# Mutating a minibinder against a Saccharopolyspora DUF3558 protein

The binder covers a surface of strands, loops and a stretch of helix on its target, a DUF3558 domain-containing protein from Saccharopolyspora. Hydrophobic side chains lie here among many charged and polar ones. All structures and binding outcomes below come from computation, and none has been measured.

Target sequence: MLAAGLLLGGCGGGGGDKAAPTSEAPSSGLANFDVCTVLSPEELRGFGVDPDNKRDADQGLGDVGCKYMGDPFVLGLSKAEGDDLASWERKRSNFDRLEPNSVAGREGLVGITKGSTGKGICRQILAAGGGSVTVQVTYTDPDTGSTSDPCADATRVAELVAPKLP

Starting 73-residue binder: GKVKLIIDKDTHTVRLKSKDNEYVSAAISKKKLKEIKKLYDELQSGKLKSFTIDDDGFSVKLEKSKDGITITN

Modelled complex:
Amino acid sequence: MLAAGLLLGGCGGGGGDKAAPTSEAPSSGLANFDVCTVLSPEELRGFGVDPDNKRDADQGLGDVGCKYMGDPFVLGLSKAEGDDLASWERKRSNFDRLEPNSVAGREGLVGITKGSTGKGICRQILAAGGGSVTVQVTYTDPDTGSTSDPCADATRVAELVAPKLP
Amino acid sequence: GKVKLIIDKDTHTVRLKSKDNEYVSAAISKKKLKEIKKLYDELQSGKLKSFTIDDDGFSVKLEKSKDGITITN
Repeated sequence: MLAAGLLLGGCGGGGGDKAAPTSEAPSSGLANFDVCTVLSPEELRGFGVDPDNKRDADQGLGDVGCKYMGDPFVLGLSKAEGDDLASWERKRSNFDRLEPNSVAGREGLVGITKGSTGKGICRQILAAGGGSVTVQVTYTDPDTGSTSDPCADATRVAELVAPKLP
Repeated sequence: GKVKLIIDKDTHTVRLKSKDNEYVSAAISKKKLKEIKKLYDELQSGKLKSFTIDDDGFSVKLEKSKDGITITN
């Protein structure tokens, strides 16, 4: 009767068979992550953006995401599986501002691309899943001087995003 | 390489991205965005060899060669 238990385990090398690690492990932590659903409708409304007015972000060259229309700003949420924080650091010359920070315990970079300081746009980049997730704030009214601090707004939103990232 | 120009008239933004460079600007009038789009189309078709986006401190040159479009600041 003891042999029956051993026979049930005889082909049970399942652990060994399941040890076929993927050869494409880098950045794979974001592959199935849906950045567009990371914030709830209630959280989105709390930032002044409309959860019912979501649009696909303009995507190119590896960016995936969406934007939520709002007032005073549009909120962009995107992921880049191929760009970790070191990759963004290598692009530092493309930025007026690119500063390391910590957002809800997650490493990040807050930045404004070259020539865009004072134009109501800023991004908070967060390390995630071997790549990165970006929270971008863009104020919608080009004719007002009522912009506050788009980098502070981006970081404030990122505080709710960061705990949910892989 | 390849360059993508992305214009969003609702957010008044332009984004230029290549493999190694990215430039994003905002607070750009709809009239200026239409002008940028027209110039970019002429650049892509070869009717124009280069142009510069210059808007309130944002300045990016686009040039077409046989190897594609390059962006420089």

Initially, the binder's third strand makes backbone hydrogen bonds from Val24 to target Thr113 and Ser116, and from Ala26 to target Lys119. Binder Asp8, Asp10, Glu22 and Asp55 form salt bridges with target Lys67, Arg55, Arg123 and Lys119, respectively. Each round mutates the working design, the best so far, and is judged against it.

## Round 1: Ala27 to Leu

Changing Ala27 to Leu is predicted to be deleterious. This loop alanine rests against target Lys119 and Pro142, and leucine also reaches Thr140. However, binder Tyr23 leaves target Asn94, and binder Val24 loses its hydrogen bond to target Thr113, suggesting that the branched side chain displaces the preceding strand.

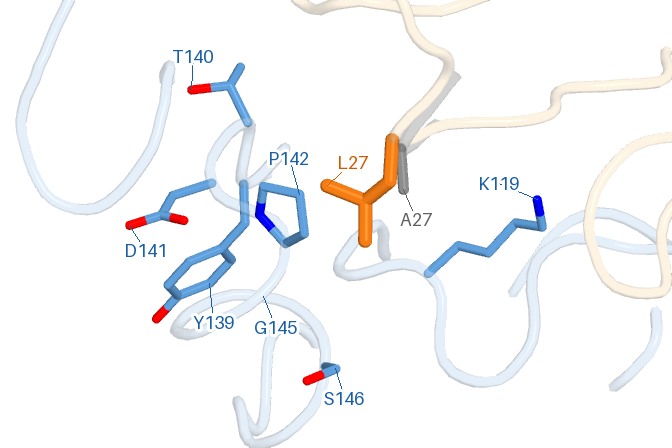
Ala27 to Leu near target Lys119, Thr140 and Pro142, with the old side chain gray, the new one orange and target residues blue. Dashes in these pictures mark polar contacts in a single prediction; a bond that most other predictions lack is treated as absent in the text.

## Round 2: Ile6 to Met and Ala26 to Glu

Together, Ile6 to Met and Ala26 to Glu are predicted to be strongly deleterious. Previously, first-strand Ile6 meets target Asp58, and Ala26 lies against target Lys119 and Ile121. The mutant cannot be placed reliably. A carboxylate may be costly beside that isoleucine, although either mutation could be responsible.

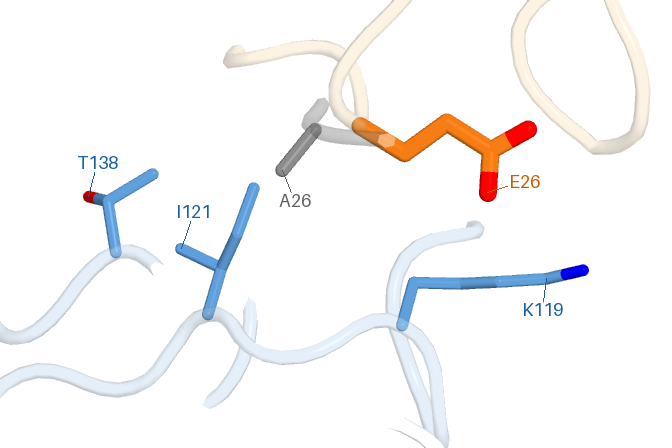
Ala26 to Glu, with target Lys119, Ile121 and Thr138.

## Round 3: Ile7 to Leu and Phe58 to Met

The prediction for Ile7 to Leu with Phe58 to Met is deleterious. Position 7 makes no lasting target contact in either form, and methionine preserves the fifth strand's contact with target Gly115. Binder Tyr23 and Val24 lose hydrogen bonds to target Asn94 and Thr113, which the mutated residues' own contacts do not explain.

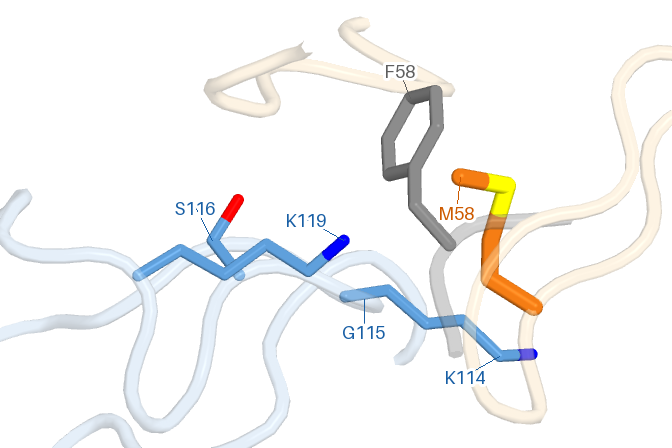
Phe58 to Met beside target Lys114, Gly115 and Ser116.

## Round 4: Ile6 to Phe and Thr11 to Arg

Combining Ile6 to Phe with Thr11 to Arg is predicted to be deleterious. Position 6 trades target Asp58 for Gln59, while loop position 11 keeps target Val74 and adds Lys67 and Thr138. Binder Val24 loses target Ile121, and binder Ala26 its hydrogen bond to target Lys119, so the added bulk may unseat the third strand.

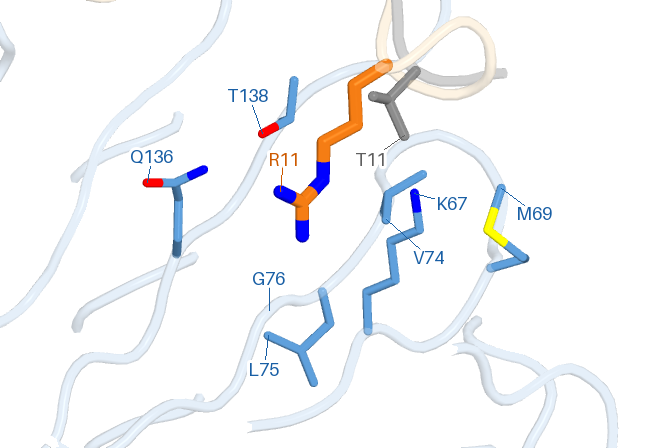
Thr11 to Arg among target Lys67, Val74 and Thr138.

## Round 5: Glu22 to Arg

Mutating Glu22 to Arg has a deleterious predicted effect. The third-strand glutamate pairs with target Arg123, despite lying near the target's acidic Asp63. Arginine only grazes target Lys91 and Asn94, and the binder shifts, separating its Lys17 from target Asp63. The original salt bridge probably outweighs the nearby repulsion.

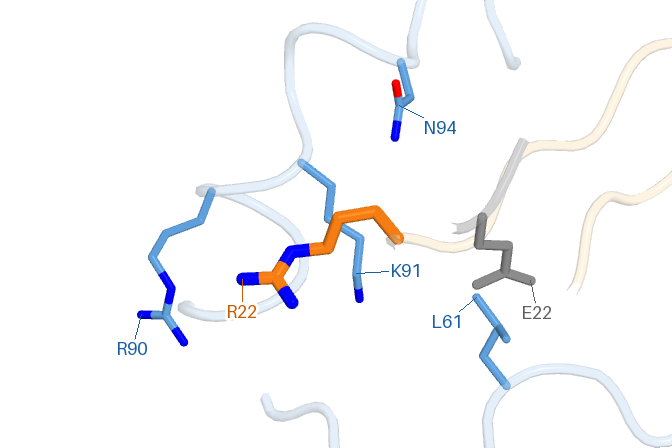
Glu22 to Arg near target Lys91 and Asn94, with the old binder laid onto the new pose.

## Round 6: His12 to Leu

His12 to Leu is predicted to be neutral and is not retained. The second-strand histidine touches target Pro142, whereas leucine finds no stable partner. Binder Lys17 gains a hydrogen bond to the backbone of target Leu61, perhaps offsetting those lost to target Asn94.

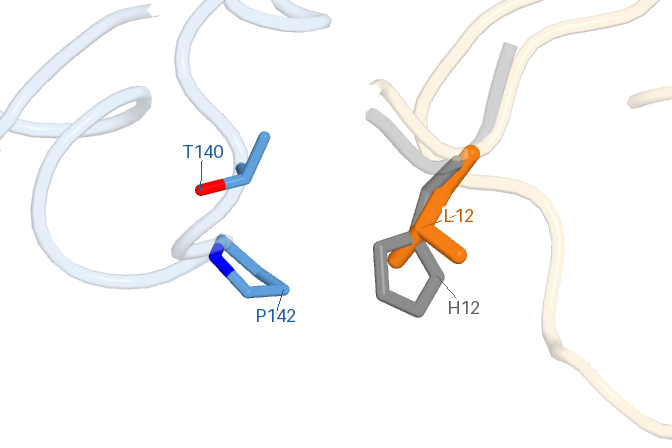
His12 to Leu, with target Thr140 and Pro142.

## Round 7: Asp8 to His and Val24 to His

Asp8 to His and Val24 to His are jointly predicted to be deleterious. No dependable bound arrangement emerges. One mutation removes the charge paired with target Lys67, and the other puts a polar ring where valine meets target Ile121. Either could plausibly account for the result.

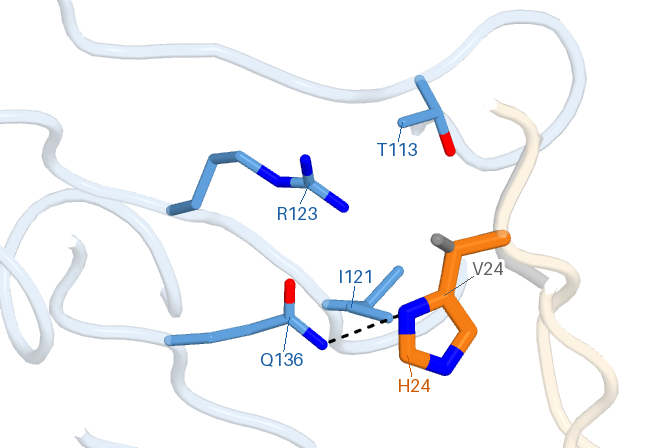
Val24 to His amid target Thr113, Ile121, Arg123 and Gln136.

## Round 8: Glu22 to Pro

A deleterious effect is predicted for Glu22 to Pro, and the binder's placement becomes uncertain. Proline cannot replace the salt bridge to target Arg123. It also lacks a backbone amide hydrogen and may distort the third strand.

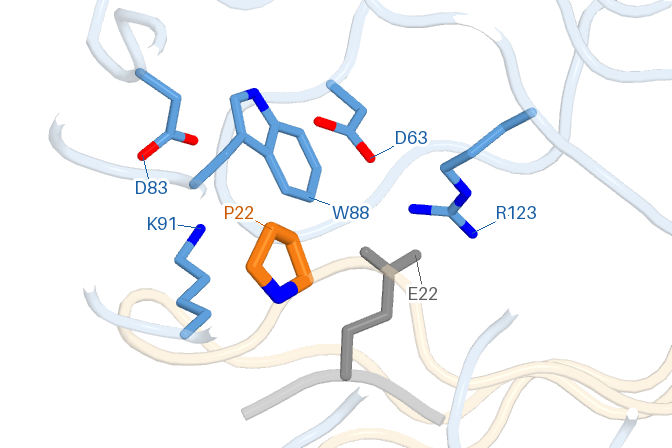
Glu22 to Pro near target Asp63, Trp88 and Arg123, with the variant laid onto the earlier pose.

## Round 9: Arg15 to Trp and Glu22 to Lys

Pairing Arg15 to Trp with Glu22 to Lys is predicted to be deleterious. The original residues form salt bridges with target Asp63 and Arg123, respectively, and neither replacement supplies the matching charge. Lost charge complementarity is a likely cause, though there is no trustworthy mutant complex to inspect.

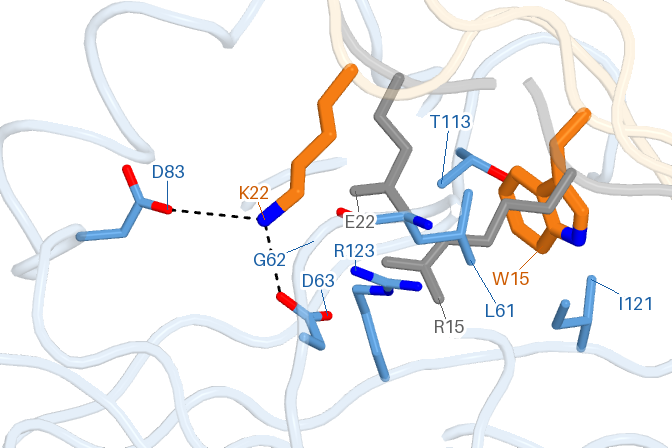
Arg15 to Trp and Glu22 to Lys, with target Leu61, Asp63 and Arg123.

## Round 10: Thr11 to Gly

Thr11 to Gly is predicted to be strongly deleterious, leaving the binding mode unresolved. Glycine removes the side chain that sits against target Val74. It may also loosen the binder loop next to Asp8 and Asp10, both of which make salt bridges.

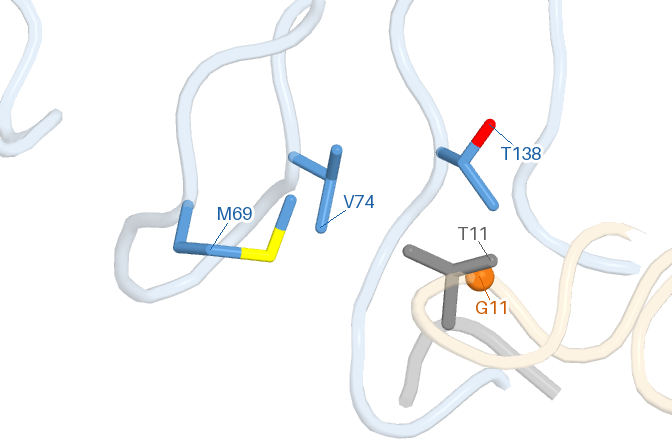
Thr11 to Gly opposite target Met69, Val74 and Thr138.

## Round 11: Asp8 to Glu and Ala26 to Leu

For Asp8 to Glu with Ala26 to Leu, the predicted effect is deleterious. Although position 8 stays acidic, its salt bridge with target Lys67 fades to a marginal contact. Leu26 meets target Gly115 instead of Lys119 and Ile121, and binder Val24 also leaves that isoleucine. One or both replacements may be too long.

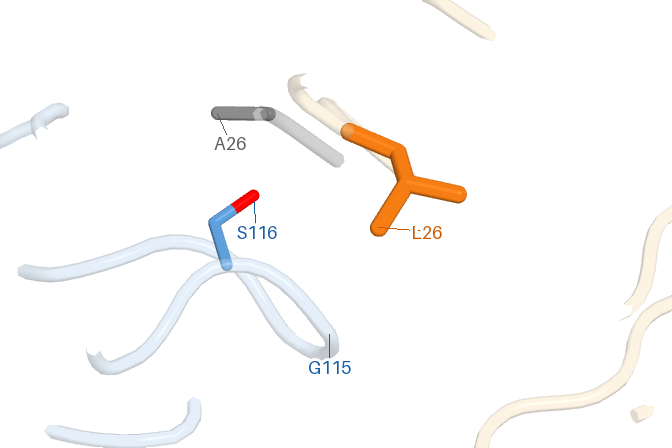
Ala26 to Leu by target Gly115 and Ser116, with the old binder laid onto the new pose.

## Round 12: Thr11 to Ile and Glu22 to Gln

Thr11 to Ile together with Glu22 to Gln is predicted to be deleterious, so the working design remains the starting sequence. Isoleucine keeps target Val74 and adds Thr138, but glutamine gives up the salt bridge to target Arg123 and merely brushes Asn94. The missing charge would fit the other results at position 22, though its effect is not isolated here.

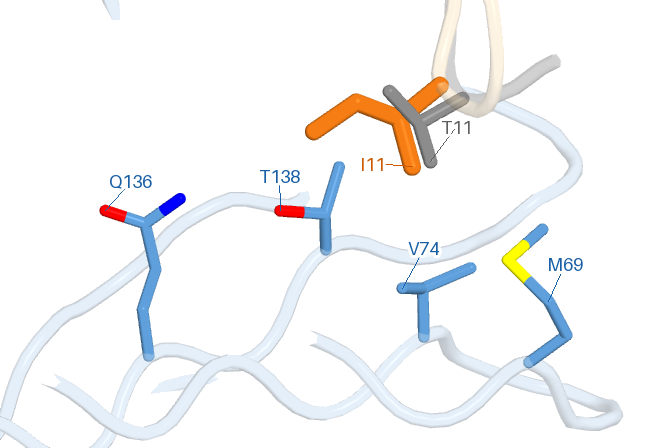
Thr11 to Ile, with target Met69, Val74 and Thr138.

## Round 13: Ala27 to Lys and Asp54 to Asn

Ala27 to Lys and Asp54 to Asn are together predicted to be strongly beneficial, and both enter the working design. Lysine retains target Lys119 and Pro142 and adds Tyr139. Binder Lys4 and Glu22 gain contacts with target Gly60 and Trp88, respectively.

A flexible chain with a polar tip may suit this site better than leucine. Fourth-strand position 54 has no persistent target contact before or after, but could contribute indirectly, so the gain belongs to the pair.

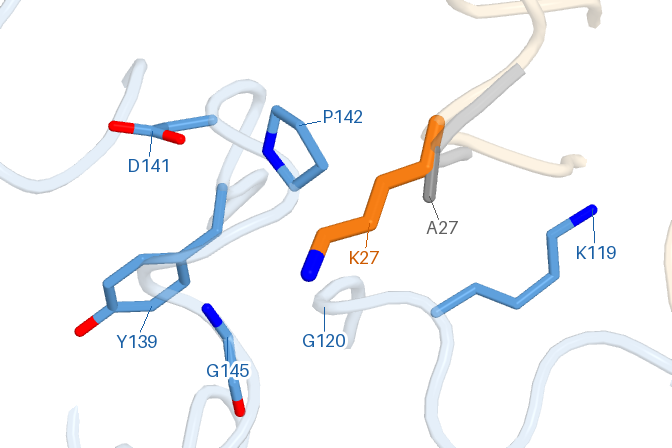
Ala27 to Lys alongside target Lys119, Tyr139 and Pro142.

## Round 14: Ile28 to Val

The mutation of Ile28 to Val is predicted to be strongly deleterious. This loop isoleucine only skims target Lys119, and losing that touch hardly explains so large an effect. Binder Lys4 and Arg15 also part from target Gly60 and Gln59, hinting that Ile28 supports the binder's own shape.

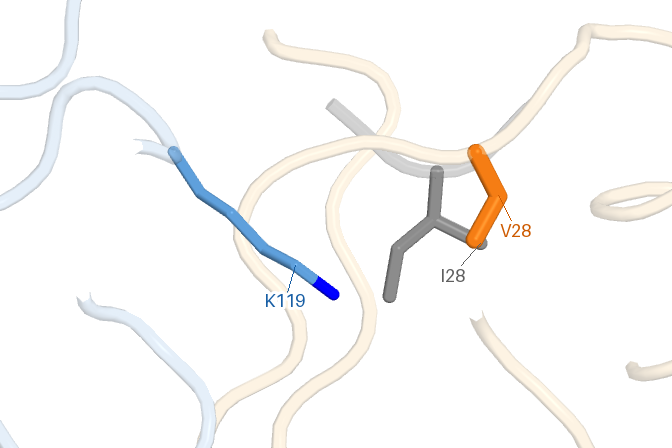
Ile28 to Val near target Lys119.

## Round 15: Asn21 to Lys and Phe58 to Tyr

A strongly deleterious outcome is predicted for Asn21 to Lys with Phe58 to Tyr. Tyrosine keeps target Gly115 and adds Lys114, but Lys21 loses asparagine's hydrogen bond to target Asn94. Binder Tyr23 also loses target Asn94 and Lys114, suggesting that either mutation, or both, disturbs the third strand.

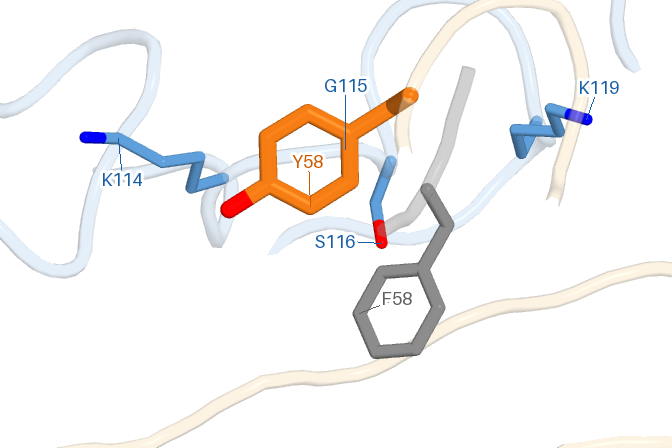
Phe58 to Tyr, with target Lys114, Gly115 and Ser116.

## Round 16: His12 to Leu

In the current working design, His12 to Leu is predicted to be strongly deleterious. Histidine now makes only glancing contact with target Thr140, yet the mutant has no reliable docked position. The contacts do not explain this, but the contrast with round 6 shows that a neutral prediction need not survive a change of background.

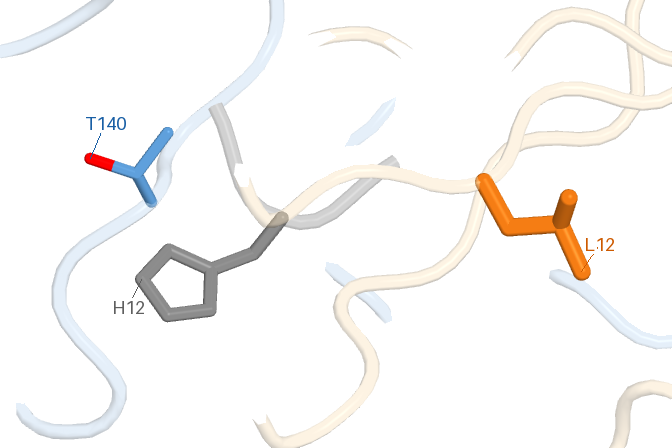
His12 to Leu near target Thr140, with the variant laid onto the earlier pose.

## Round 17: Ser25 to Leu

Changing Ser25 to Leu is predicted to be beneficial, and the mutation is kept. The third-strand serine hydrogen-bonds to target Ser116 and Lys119, whereas leucine lightly touches target Lys114 and Ser116. Binder Ala26 and Asp55 lose backbone hydrogen bonds to target Lys119, but binder Asp56 gains a salt bridge to it, and binder Glu22 now packs against target Arg123. The benefit may come from this rearrangement more than from leucine's own contacts.

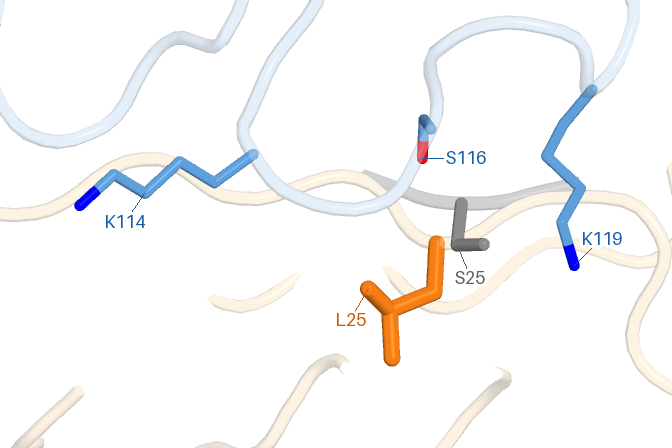
Ser25 to Leu beside target Lys114, Ser116 and Lys119.

## The resulting design

The best design carries Ser25 to Leu, Ala27 to Lys and Asp54 to Asn. It is predicted to improve greatly on the start, and its interface is modelled with confidence.

Final sequence: GKVKLIIDKDTHTVRLKSKDNEYVLAKISKKKLKEIKKLYDELQSGKLKSFTINDDGFSVKLEKSKDGITITN

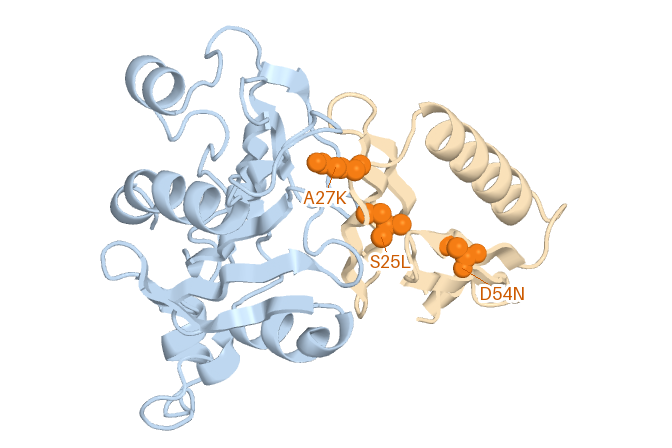
The final complex, with the target pale blue, the binder pale orange and side chains that differ from the start as orange spheres.

## What the target wants from a binder

The predictions favor a binder whose third strand stays seated. That means an acid at position 22 for target Arg123, Tyr23 against target Asn94 and Lys114, and Val24 bonded through its backbone to target Thr113 and Ser116. Compact hydrophobic residues at positions 24 and 26 appear to suit target Ile121, although larger ones are tested only in paired mutations.

Around this strand, the favored design matches charges: binder Asp8 and Asp10 meet target Lys67 and Arg55, binder Lys17 meets target Asp63, and binder Asp55 and Asp56 meet target Lys119. Binder Thr11 covers target Val74 and Thr138. Leucine is preferred to serine at position 25, and Lys27, favored in company with Asn54, ultimately hydrogen-bonds to the backbone of target Asp141.

In the binder, the predictions argue against removing the acid at 22, placing glycine at 11 or leucine at 27 and, once Lys27 and Asn54 are present, shortening Ile28 or changing His12 to Leu. Extra contact at a mutated residue is no guarantee of a predicted gain, particularly when Tyr23 or Val24 loses its partners.